Reshaping a nanobody against a RidA family protein

The starting design is a nanobody of 118 residues, modelled against a RidA family protein from Hyphomicrobiales. Structures and binding effects here are inferred by computation, not observed in experiments.

Target sequence: MTVKILSPKGAIAPTGTWSVGVRAGDFVFVAGMRGIEPSSNIMLEGEEARIRQAFTNMETIAASEGASLITCVRIVAYVTDMARLRPLVNKVQEELWHGGPYPPRTIVEVSKLNQDDIFEVEGTFYAPPKG

Starting nanobody, numbered sequentially rather than by an antibody scheme: EVQLQASGGGLVQPGGSLRLSCAASGIISRIYYMSWYRQAPGKQREVVATIFHTGRIYYQDSVEGRFTISRDMAKNTVYLQMNSLKPEDTAVYFCNALVSGREVYDYWGQGTQVTVSS

This is the structural model for those sequences.
Amino acid sequence: MTVKILSPKGAIAPTGTWSVGVRAGDFVFVAGMRGIEPSSNIMLEGEEARIRQAFTNMETIAASEGASLITCVRIVAYVTDMARLRPLVNKVQEELWHGGPYPPRTIVEVSKLNQDDIFEVEGTFYAPPKG
Amino acid sequence: EVQLQASGGGLVQPGGSLRLSCAASGIISRIYYMSWYRQAPGKQREVVATIFHTGRIYYQDSVEGRFTISRDMAKNTVYLQMNSLKPEDTAVYFCNALVSGREVYDYWGQGTQVTVSS
């Protein structure tokens, strides 16, 4: 049994001592994703746009292994302002999960994210090989 | 439940093109994504391209720039335009739909053979 490091070309590129994702057996683990556009490596403007981009960055890595947000079994979300940002996170999740069902979620408020960003999300996906 | 009807495979020379079609019917309003997978002899089935309900698209590294997935919403049909075909693209291609709901289900079309040889 091996651990497979993931690096699909259309995904965020790692900038340091981390991998964007790994497969271990039937599960895919995705690193914390922020609202960075992968092709330009630019942090988007607008909080809702950043939240949406962070989730879709996570899904790109999952999709390279045949998974998707609706096969996500766990997310942890980090926000810098719970009262203001949690409603936006919920709105984006309703859109992306096509109205549900939703994965188990932890959402926490943190004092700072890298580059003064407002949102970060990590996820675990159930992704048994298809076929 | 969803039914998928795939077509468009065949024999083609290297550098040629083929277009695969996958028509969906049944309870299609809950389709989360549609994908093309392929399976070469002696290899595991692998995702080639996915189009999500939002219109967002994923491509496998080896086909990006050569293959294009698209959707005709009026016909509920997903296409895979395969250009600049190489012998290593030879495989049985399968259409897949992931359907959301109380439980998540995969639906599969029958495979269609694509052969690239001189």
């Amino acid at each position: 049994m091996t651990v497979k490091i993931l690096s699909p070309k259309g995904a965020i590129a790692p900038t340091g001592t981390w991998s964007v994702g790994v497969r271990a057996g039937d599960f895919v683990f995705v690193a914390g994703m922020r609202g960075i556009e992968p092709s330009s490596n630019i942090m988007l403007e607008g909080e809702e746009a950043r939240i949406r981009q962070a989730f879709t960055n996570m899904e790109t890595i999952a999709a390279s292994e045949g998974a998707s947000l609706i096969t996500c079994v766990r997310i942890v979300a980090y926000v810098t302002d719970m009262a203001r940002l949690r409603p936006l996170v919920n709105k984006v999740q309703e859109e992306l999960w096509h109205g549900g069902p939703y994965p188990p979620r932890t959402i926490v408020e943190v004092s700072k994210l890298n580059q003064d960003d407002i949102f970060e999300v990590e996820g675990t996906f159930y992704a048994p090989p298809k076929g | 439940e969803v039914q998928l009807q795939a077509s468009g495979g065949g024999l083609v020379q290297p550098g040629g093109s083929l277009r695969l079609s996958c028509a969906a019917s049944g309870i299609i309003s809950r389709i989360y994504y549609m994908s093309w997978y392929r399976q070469a002899p002696g290899k595991q089935r692998e995702v080639v391209a996915t189009i999500f309900h939002t219109g967002r698209i994923y491509y496998q590294d080896s086909v990006e720039g050569r293959f294009t997935i698209s959707r005709d919403m009026a016909k509920n049909t997903v296409y895979l335009q395969m250009n600049s075909l190489k012998p290593e693209d030879t495989a049985v291609y399968f259409c897949n739909a992931l359907v959301s709901g109380r439980e998540v289900y995969d639906y599969w079309g029958q495979g269609t053979q694509v052969t690239v040889s001189s």

The nanobody's CDR2 lies along a target helix, with Phe52, Arg56 and Tyr58 covering the stretch from target Thr56 to Ser64, while its His53 reaches target Leu96 and His98. In CDR1, Tyr32 hydrogen-bonds to target Glu59 and Tyr33 to target Gly66 and Lys130. CDR3 sets Leu98 and Val104 against target Ile70 and pairs Asp106 with that same lysine. The framework adds contacts near both ends of the target chain.

Each candidate carries replacements in the nanobody and is compared with the parent sequence, the best design up to that point.

1. What happens with proline in place of both Tyr33 in CDR1 and Ser100 in CDR3? Prediction: affinity falls sharply. Tyr33 had engaged target Gly66, Ser68 and Lys130, while Ser100 only grazed the surface. The candidate has no reliable docked position. Proline restricts the backbone and removes its amide hydrogen, so either replacement could distort a loop.

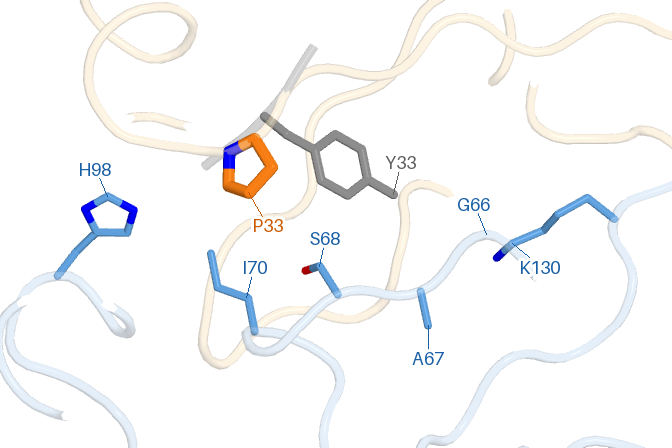
Proline in place of Tyr33 near target Gly66, Ser68 and Lys130, with the old side chain gray, the new one orange and target residues blue. The close-ups each come from a single predicted structure, whose polar contacts are dashed; the text counts only contacts that most of the models share.

2. How does CDR2 fare with glycine in place of Phe52 and arginine in place of Tyr58? Prediction: the pair greatly impairs binding. The original rings rested on target Glu59, Ala63 and Ser64, and without them the model cannot place the nanobody with confidence. Losing so much flat surface along one helix is a plausible cause.

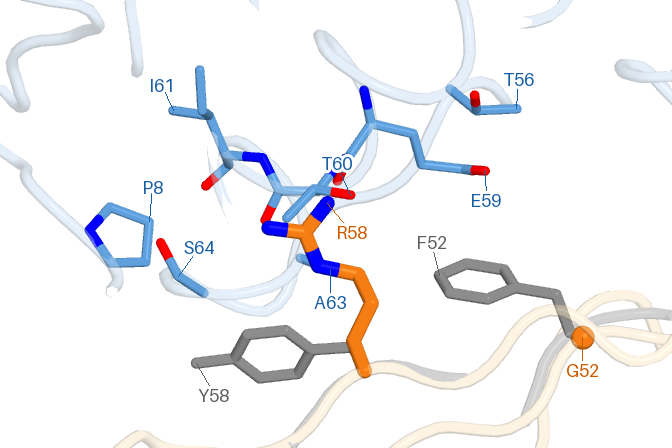
Glycine in place of Phe52 and arginine in place of Tyr58, overlaid on the earlier pose near target Glu59, Ala63 and Ser64.

3. What about tyrosine in place of Phe52 alone? Prediction: affinity falls. Both rings lie against target Glu59, so the contacts do not explain the drop. Perhaps the added hydroxyl is partly shielded from water without finding a hydrogen-bond partner.

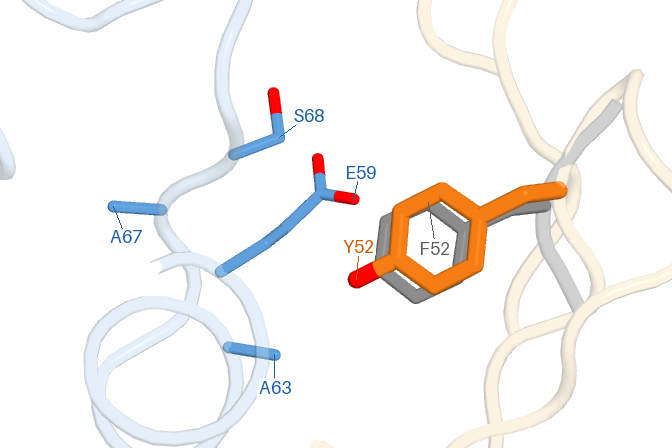
Tyrosine in place of Phe52 beside target Glu59, Ala63 and Ser68.

4. What does lysine in place of Arg56 do in CDR2? Prediction: it diminishes binding. Lysine still touches target Thr56 and hydrogen-bonds to Thr60, but loses arginine's packing and salt bridge with target Glu59. Positive charge alone seems insufficient; arginine's longer reach and broad guanidinium group probably let it serve both partners.

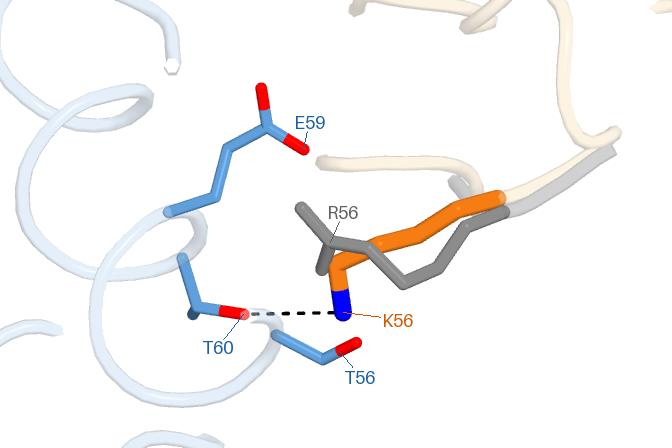
Lysine in place of Arg56 facing target Thr56, Glu59 and Thr60.

5. How does isoleucine in place of both Tyr58 and CDR3's Leu98 compare? Prediction: affinity declines. Ile98 meets target Ile70 as leucine did, but Ile58 covers only target Ala63, giving up Ser64. Although the nanobody's Arg56 gains a backbone hydrogen bond, its Tyr33 and Asp106 loosen around target Lys130. The shorter reach at 58 may contribute.

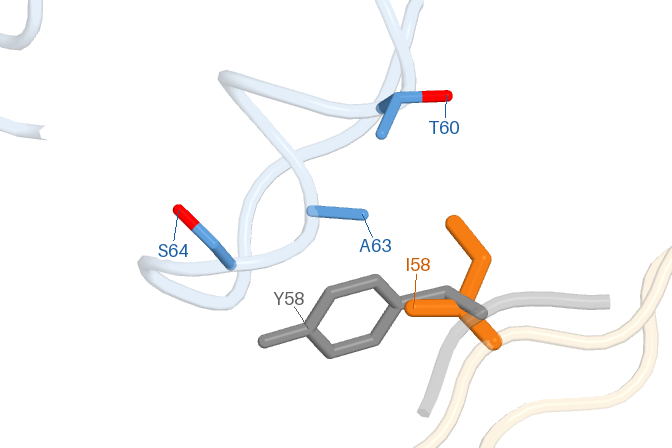
Isoleucine in place of Tyr58 near target Thr60, Ala63 and Ser64.

6. What follows from asparagine in place of His53 and isoleucine in place of Ser100? Prediction: binding is impaired. Ile100 adds packing on target Ile70 and His98. Asn53, however, loses histidine's hydrogen bond to the target's Leu96 backbone and scarcely reaches His98. The added nonpolar surface may not make up for that lost CDR2 anchor.

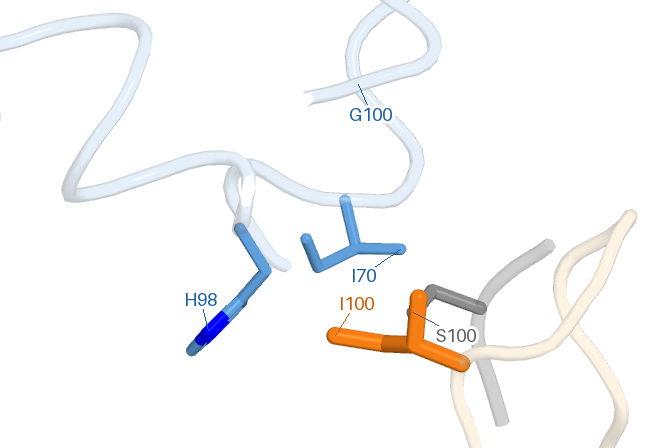
Isoleucine in place of Ser100 near target Ile70, His98 and Gly100.

7. How does CDR3 respond to alanine in place of Val104 and lysine in place of Asp106? Prediction: affinity drops. The nanobody docks differently, with position 104 moving from target Ile70 to Thr60, and position 106 trading a salt bridge with target Lys130 for one with Glu59. Repulsion between the two lysines could drive the move, though the smaller alanine may also matter.

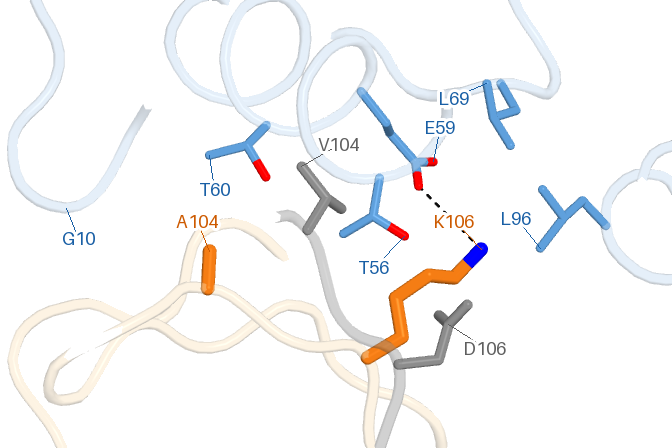
Alanine in place of Val104 and lysine in place of Asp106 near target Glu59 and Thr60, with the old binder overlaid on the new pose.

8. What is the effect of proline in place of Arg102 in CDR3? Prediction: affinity rises sharply, and this candidate becomes the parent sequence. Neither residue stays in touch with the target, so contacts offer no explanation. Proline may hold the loop in a useful shape, or removing a positive charge may help.

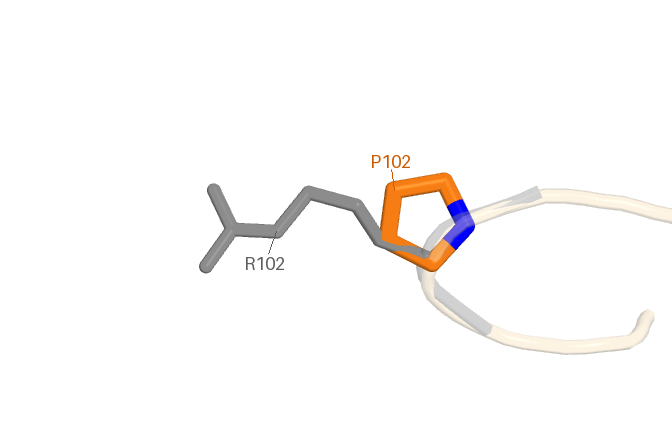
Proline in place of Arg102, with no target residue close enough to draw.

9. What comes of serine in place of Tyr33 with glutamate in place of Asp106? Prediction: the pair boosts binding, and both replacements carry forward. Serine gives up tyrosine's contacts with target Gly66, Ser68 and Lys130, while the framework's Val47 now touches Gly66. Glu106 keeps the salt bridge to target Lys130. Less crowding or a longer acidic arm might help, but the two cannot be separated. Tyrosine's contacts are evidently dispensable here.

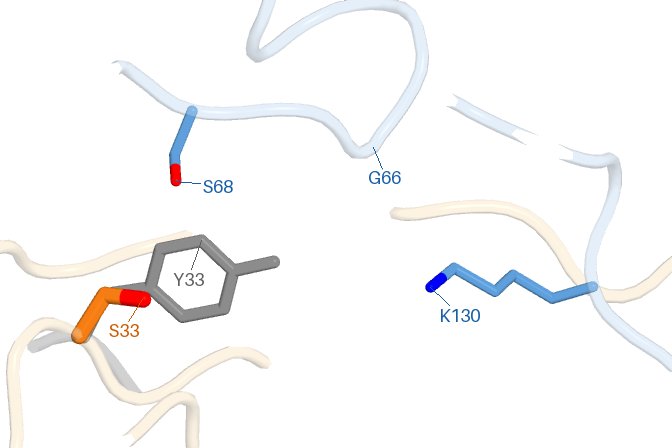
Serine in place of Tyr33 near target Gly66, Ser68 and Lys130.

10. What happens with glutamate in place of both Leu98 and Tyr105 in CDR3? Prediction: binding improves, and both join the parent sequence. Position 98 exchanges packing on target Ile70 for a hydrogen bond to target Ser68, and the nanobody's Ser100 settles against Ile70. Its Val47 shifts to target Ser64. Position 105 has no lasting contact before or after. The new polar link could explain the gain, as could the added negative charge.

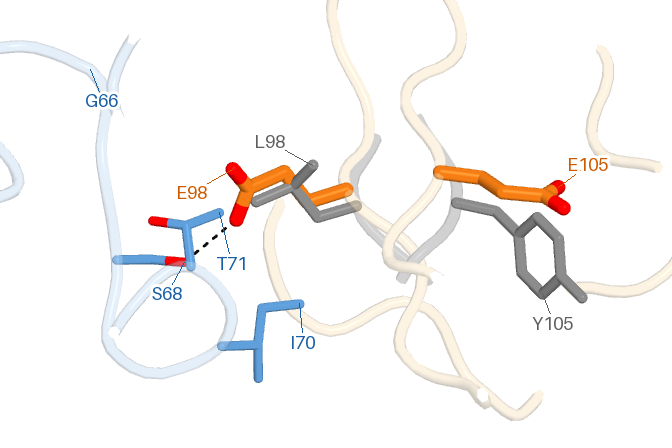
Glutamate in place of Leu98 and Tyr105, shown with target Ser68, Ile70 and Thr71.

11. How does asparagine in place of His53 fare alongside leucine in place of CDR3's Val99? Prediction: affinity falls. Asn53 hydrogen-bonds to target His98 instead of the Leu96 backbone, while position 99 still only brushes target Ile70. CDR1's Arg30 also loses the bonds it makes in the parent sequence to the backbone of target His98 and Gly100. Histidine may suit 53 better, though asparagine is never tested alone.

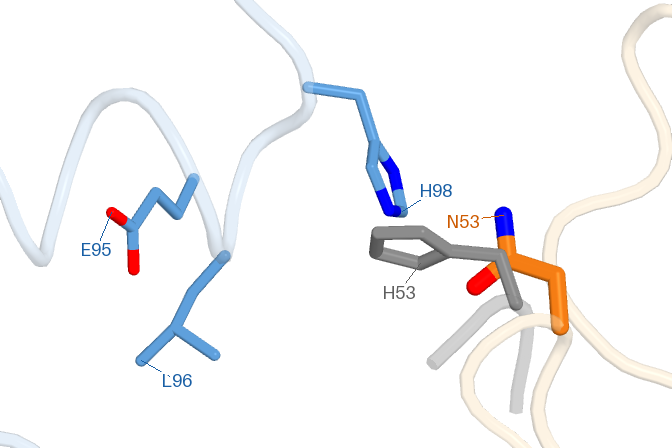
Asparagine in place of His53 beside target Glu95, Leu96 and His98.

12. What about phenylalanine in place of Tyr32 and tyrosine in place of Phe52? Prediction: binding is diminished. Phe32 extends its packing to target Trp97 and His98 but lacks the hydroxyl that bonded to target Glu59. Tyr52 rests on Glu59 as before. Since Tyr52 was unfavorable alone, the cost of the missing hydroxyl is uncertain.

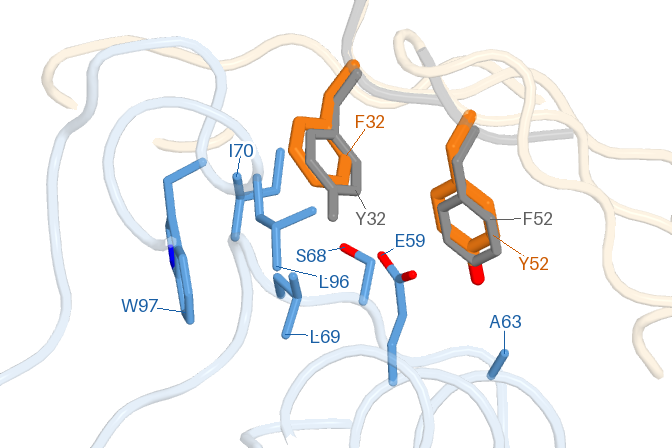
Phenylalanine in place of Tyr32 and tyrosine in place of Phe52 near target Glu59, Ile70 and Trp97.

13. What does phenylalanine in place of both Tyr58 and Val104 do? Prediction: affinity stays about level, and the parent sequence is kept. Phe58 preserves the packing on target Ala63 and Ser64, suggesting that the ring matters more than its hydroxyl. Phe104 reaches beyond target Ile70 to Thr71, with no evident net benefit.

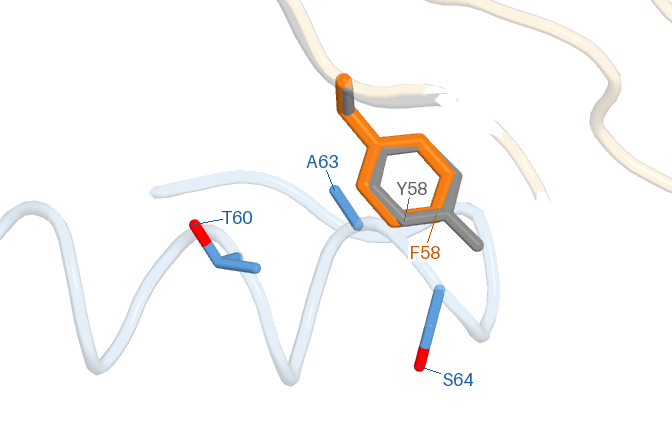
Phenylalanine in place of Tyr58 near target Thr60, Ala63 and Ser64.

14. How do isoleucine in place of Phe52 and asparagine in place of Ser100 compare? Prediction: they impair binding. Asn100 stays on target Ile70 and adds hydrogen bonds to the backbone of target Trp97 and Gly100. Ile52 largely loses touch with target Glu59, the nanobody's Tyr58 moves toward that glutamate, and its Arg56 releases target Thr60. The disturbance in CDR2 may outweigh the new bonds.

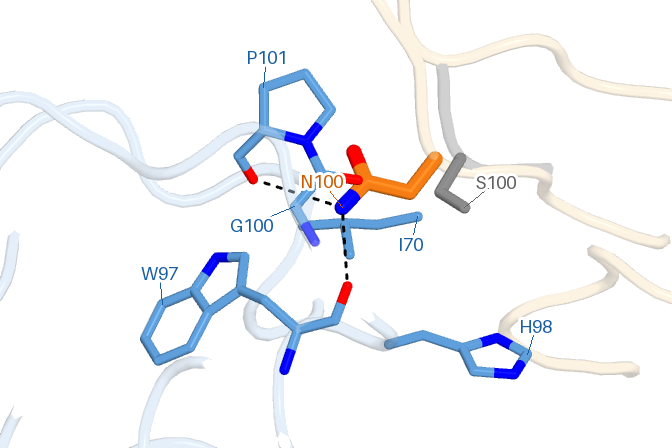
Asparagine in place of Ser100 near target Ile70, Trp97 and Gly100.

15. What follows from glutamine in place of CDR1's Ser29 and methionine in place of Ser100? Prediction: affinity declines. Position 29 only skims target His98 either way, while Met100 keeps target Ile70 and adds His98. The contacts leave the decline unexplained, although confining a long, flexible side chain can carry a cost.

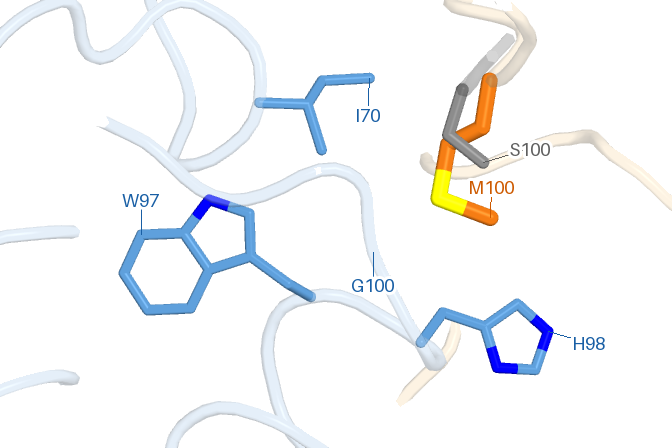
Methionine in place of Ser100 near target Ile70 and His98.

16. What happens with isoleucine in place of Arg56 and leucine in place of Tyr58? Prediction: affinity falls steeply. Ile56 still touches target Thr56 but can form neither the salt bridge to Glu59 nor the hydrogen bond to Thr60. Leu58 covers target Thr60 and Ala63, leaving Ser64. Nonpolar packing appears to be a poor substitute for the polar links along this helix.

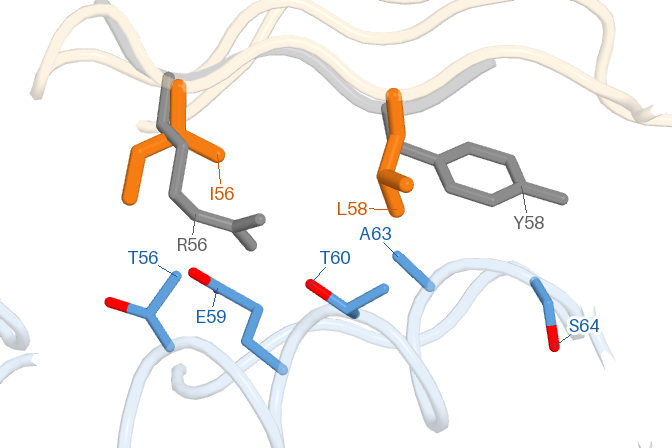
Isoleucine in place of Arg56 and leucine in place of Tyr58 along target Thr56, Glu59, Thr60, Ala63 and Ser64.

17. What about proline in place of CDR2's Thr54 and alanine in place of CDR3's Gly101? Prediction: binding is diminished. Faint contacts with target Leu96 and Pro101, respectively, disappear. The nanobody's Phe52 gains some packing, but its His53 loses the bond to the target's Leu96 backbone. Both replacements restrict the backbone, and the proline may pull its histidine neighbor out of line.

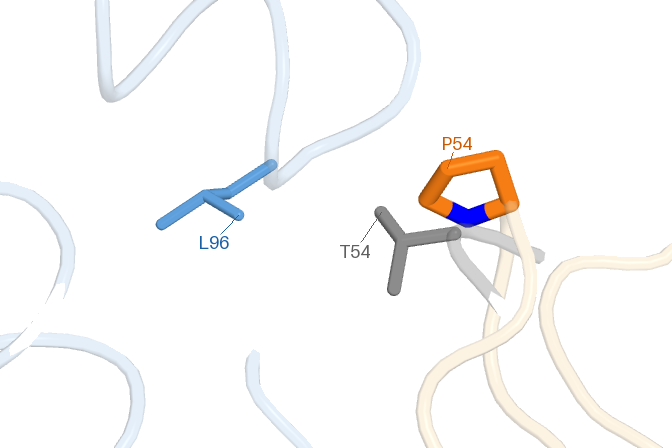
Proline in place of Thr54 near target Leu96.

18. What does threonine in place of Ser100 do? Prediction: affinity is essentially unchanged, so the parent sequence stands. Both small side chains rest on target Ile70. In CDR1, Arg30 loses its backbone partners, while Ser29 and Ile31 bond to target His98 and Tyr32 to the target's Leu69 backbone. These exchanges may roughly cancel.

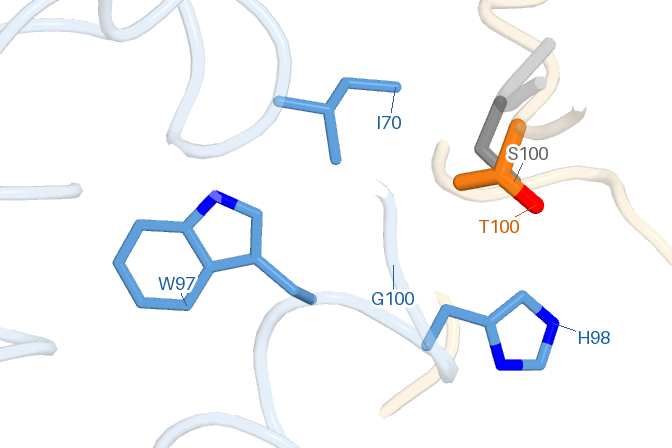
Threonine in place of Ser100 near target Ile70, Trp97, His98 and Gly100.

The best design overall is candidate 10, carrying Ser33, Glu98, Pro102, Glu105 and Glu106. Its interface is modelled with confidence, and it is predicted to bind far better than the starting design.

Final sequence: EVQLQASGGGLVQPGGSLRLSCAASGIISRIYSMSWYRQAPGKQREVVATIFHTGRIYYQDSVEGRFTISRDMAKNTVYLQMNSLKPEDTAVYFCNAEVSGPEVEEYWGQGTQVTVSS

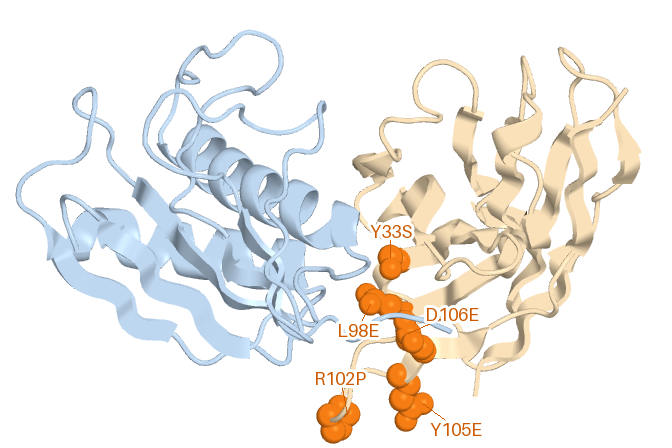
The final complex, with the target pale blue, the nanobody pale orange and side chains that differ from the start as orange spheres.

Along the target helix bearing Glu59, the predictions favor a nanobody with arginine at 56 to link target Glu59 and Thr60, phenylalanine at 52, and an aromatic ring at 58 over target Ala63 and Ser64. They also support keeping Tyr32 for its bond to Glu59 and His53 for its bond to the target's Leu96 backbone.

Toward target Lys130, they favor an acidic side chain at 106, backed by the framework's Tyr37, Arg45 and Trp108. Near target Ser68 and Ile70, the preferred combination is a small serine at 33, a hydrogen-bonding glutamate at 98, serine or threonine at 100, and a nonpolar residue at 104. Off the interface, proline at 102 brings the largest predicted gain, and glutamate at 105 accompanies another.

The predictions discourage lysine at 56 and tyrosine at 52. With less certainty, because these replacements come in pairs, they also disfavor aliphatic side chains at 52, 56 and 58, positive charge at 106, bulky residues at 100, and proline at 33, 54 or 100.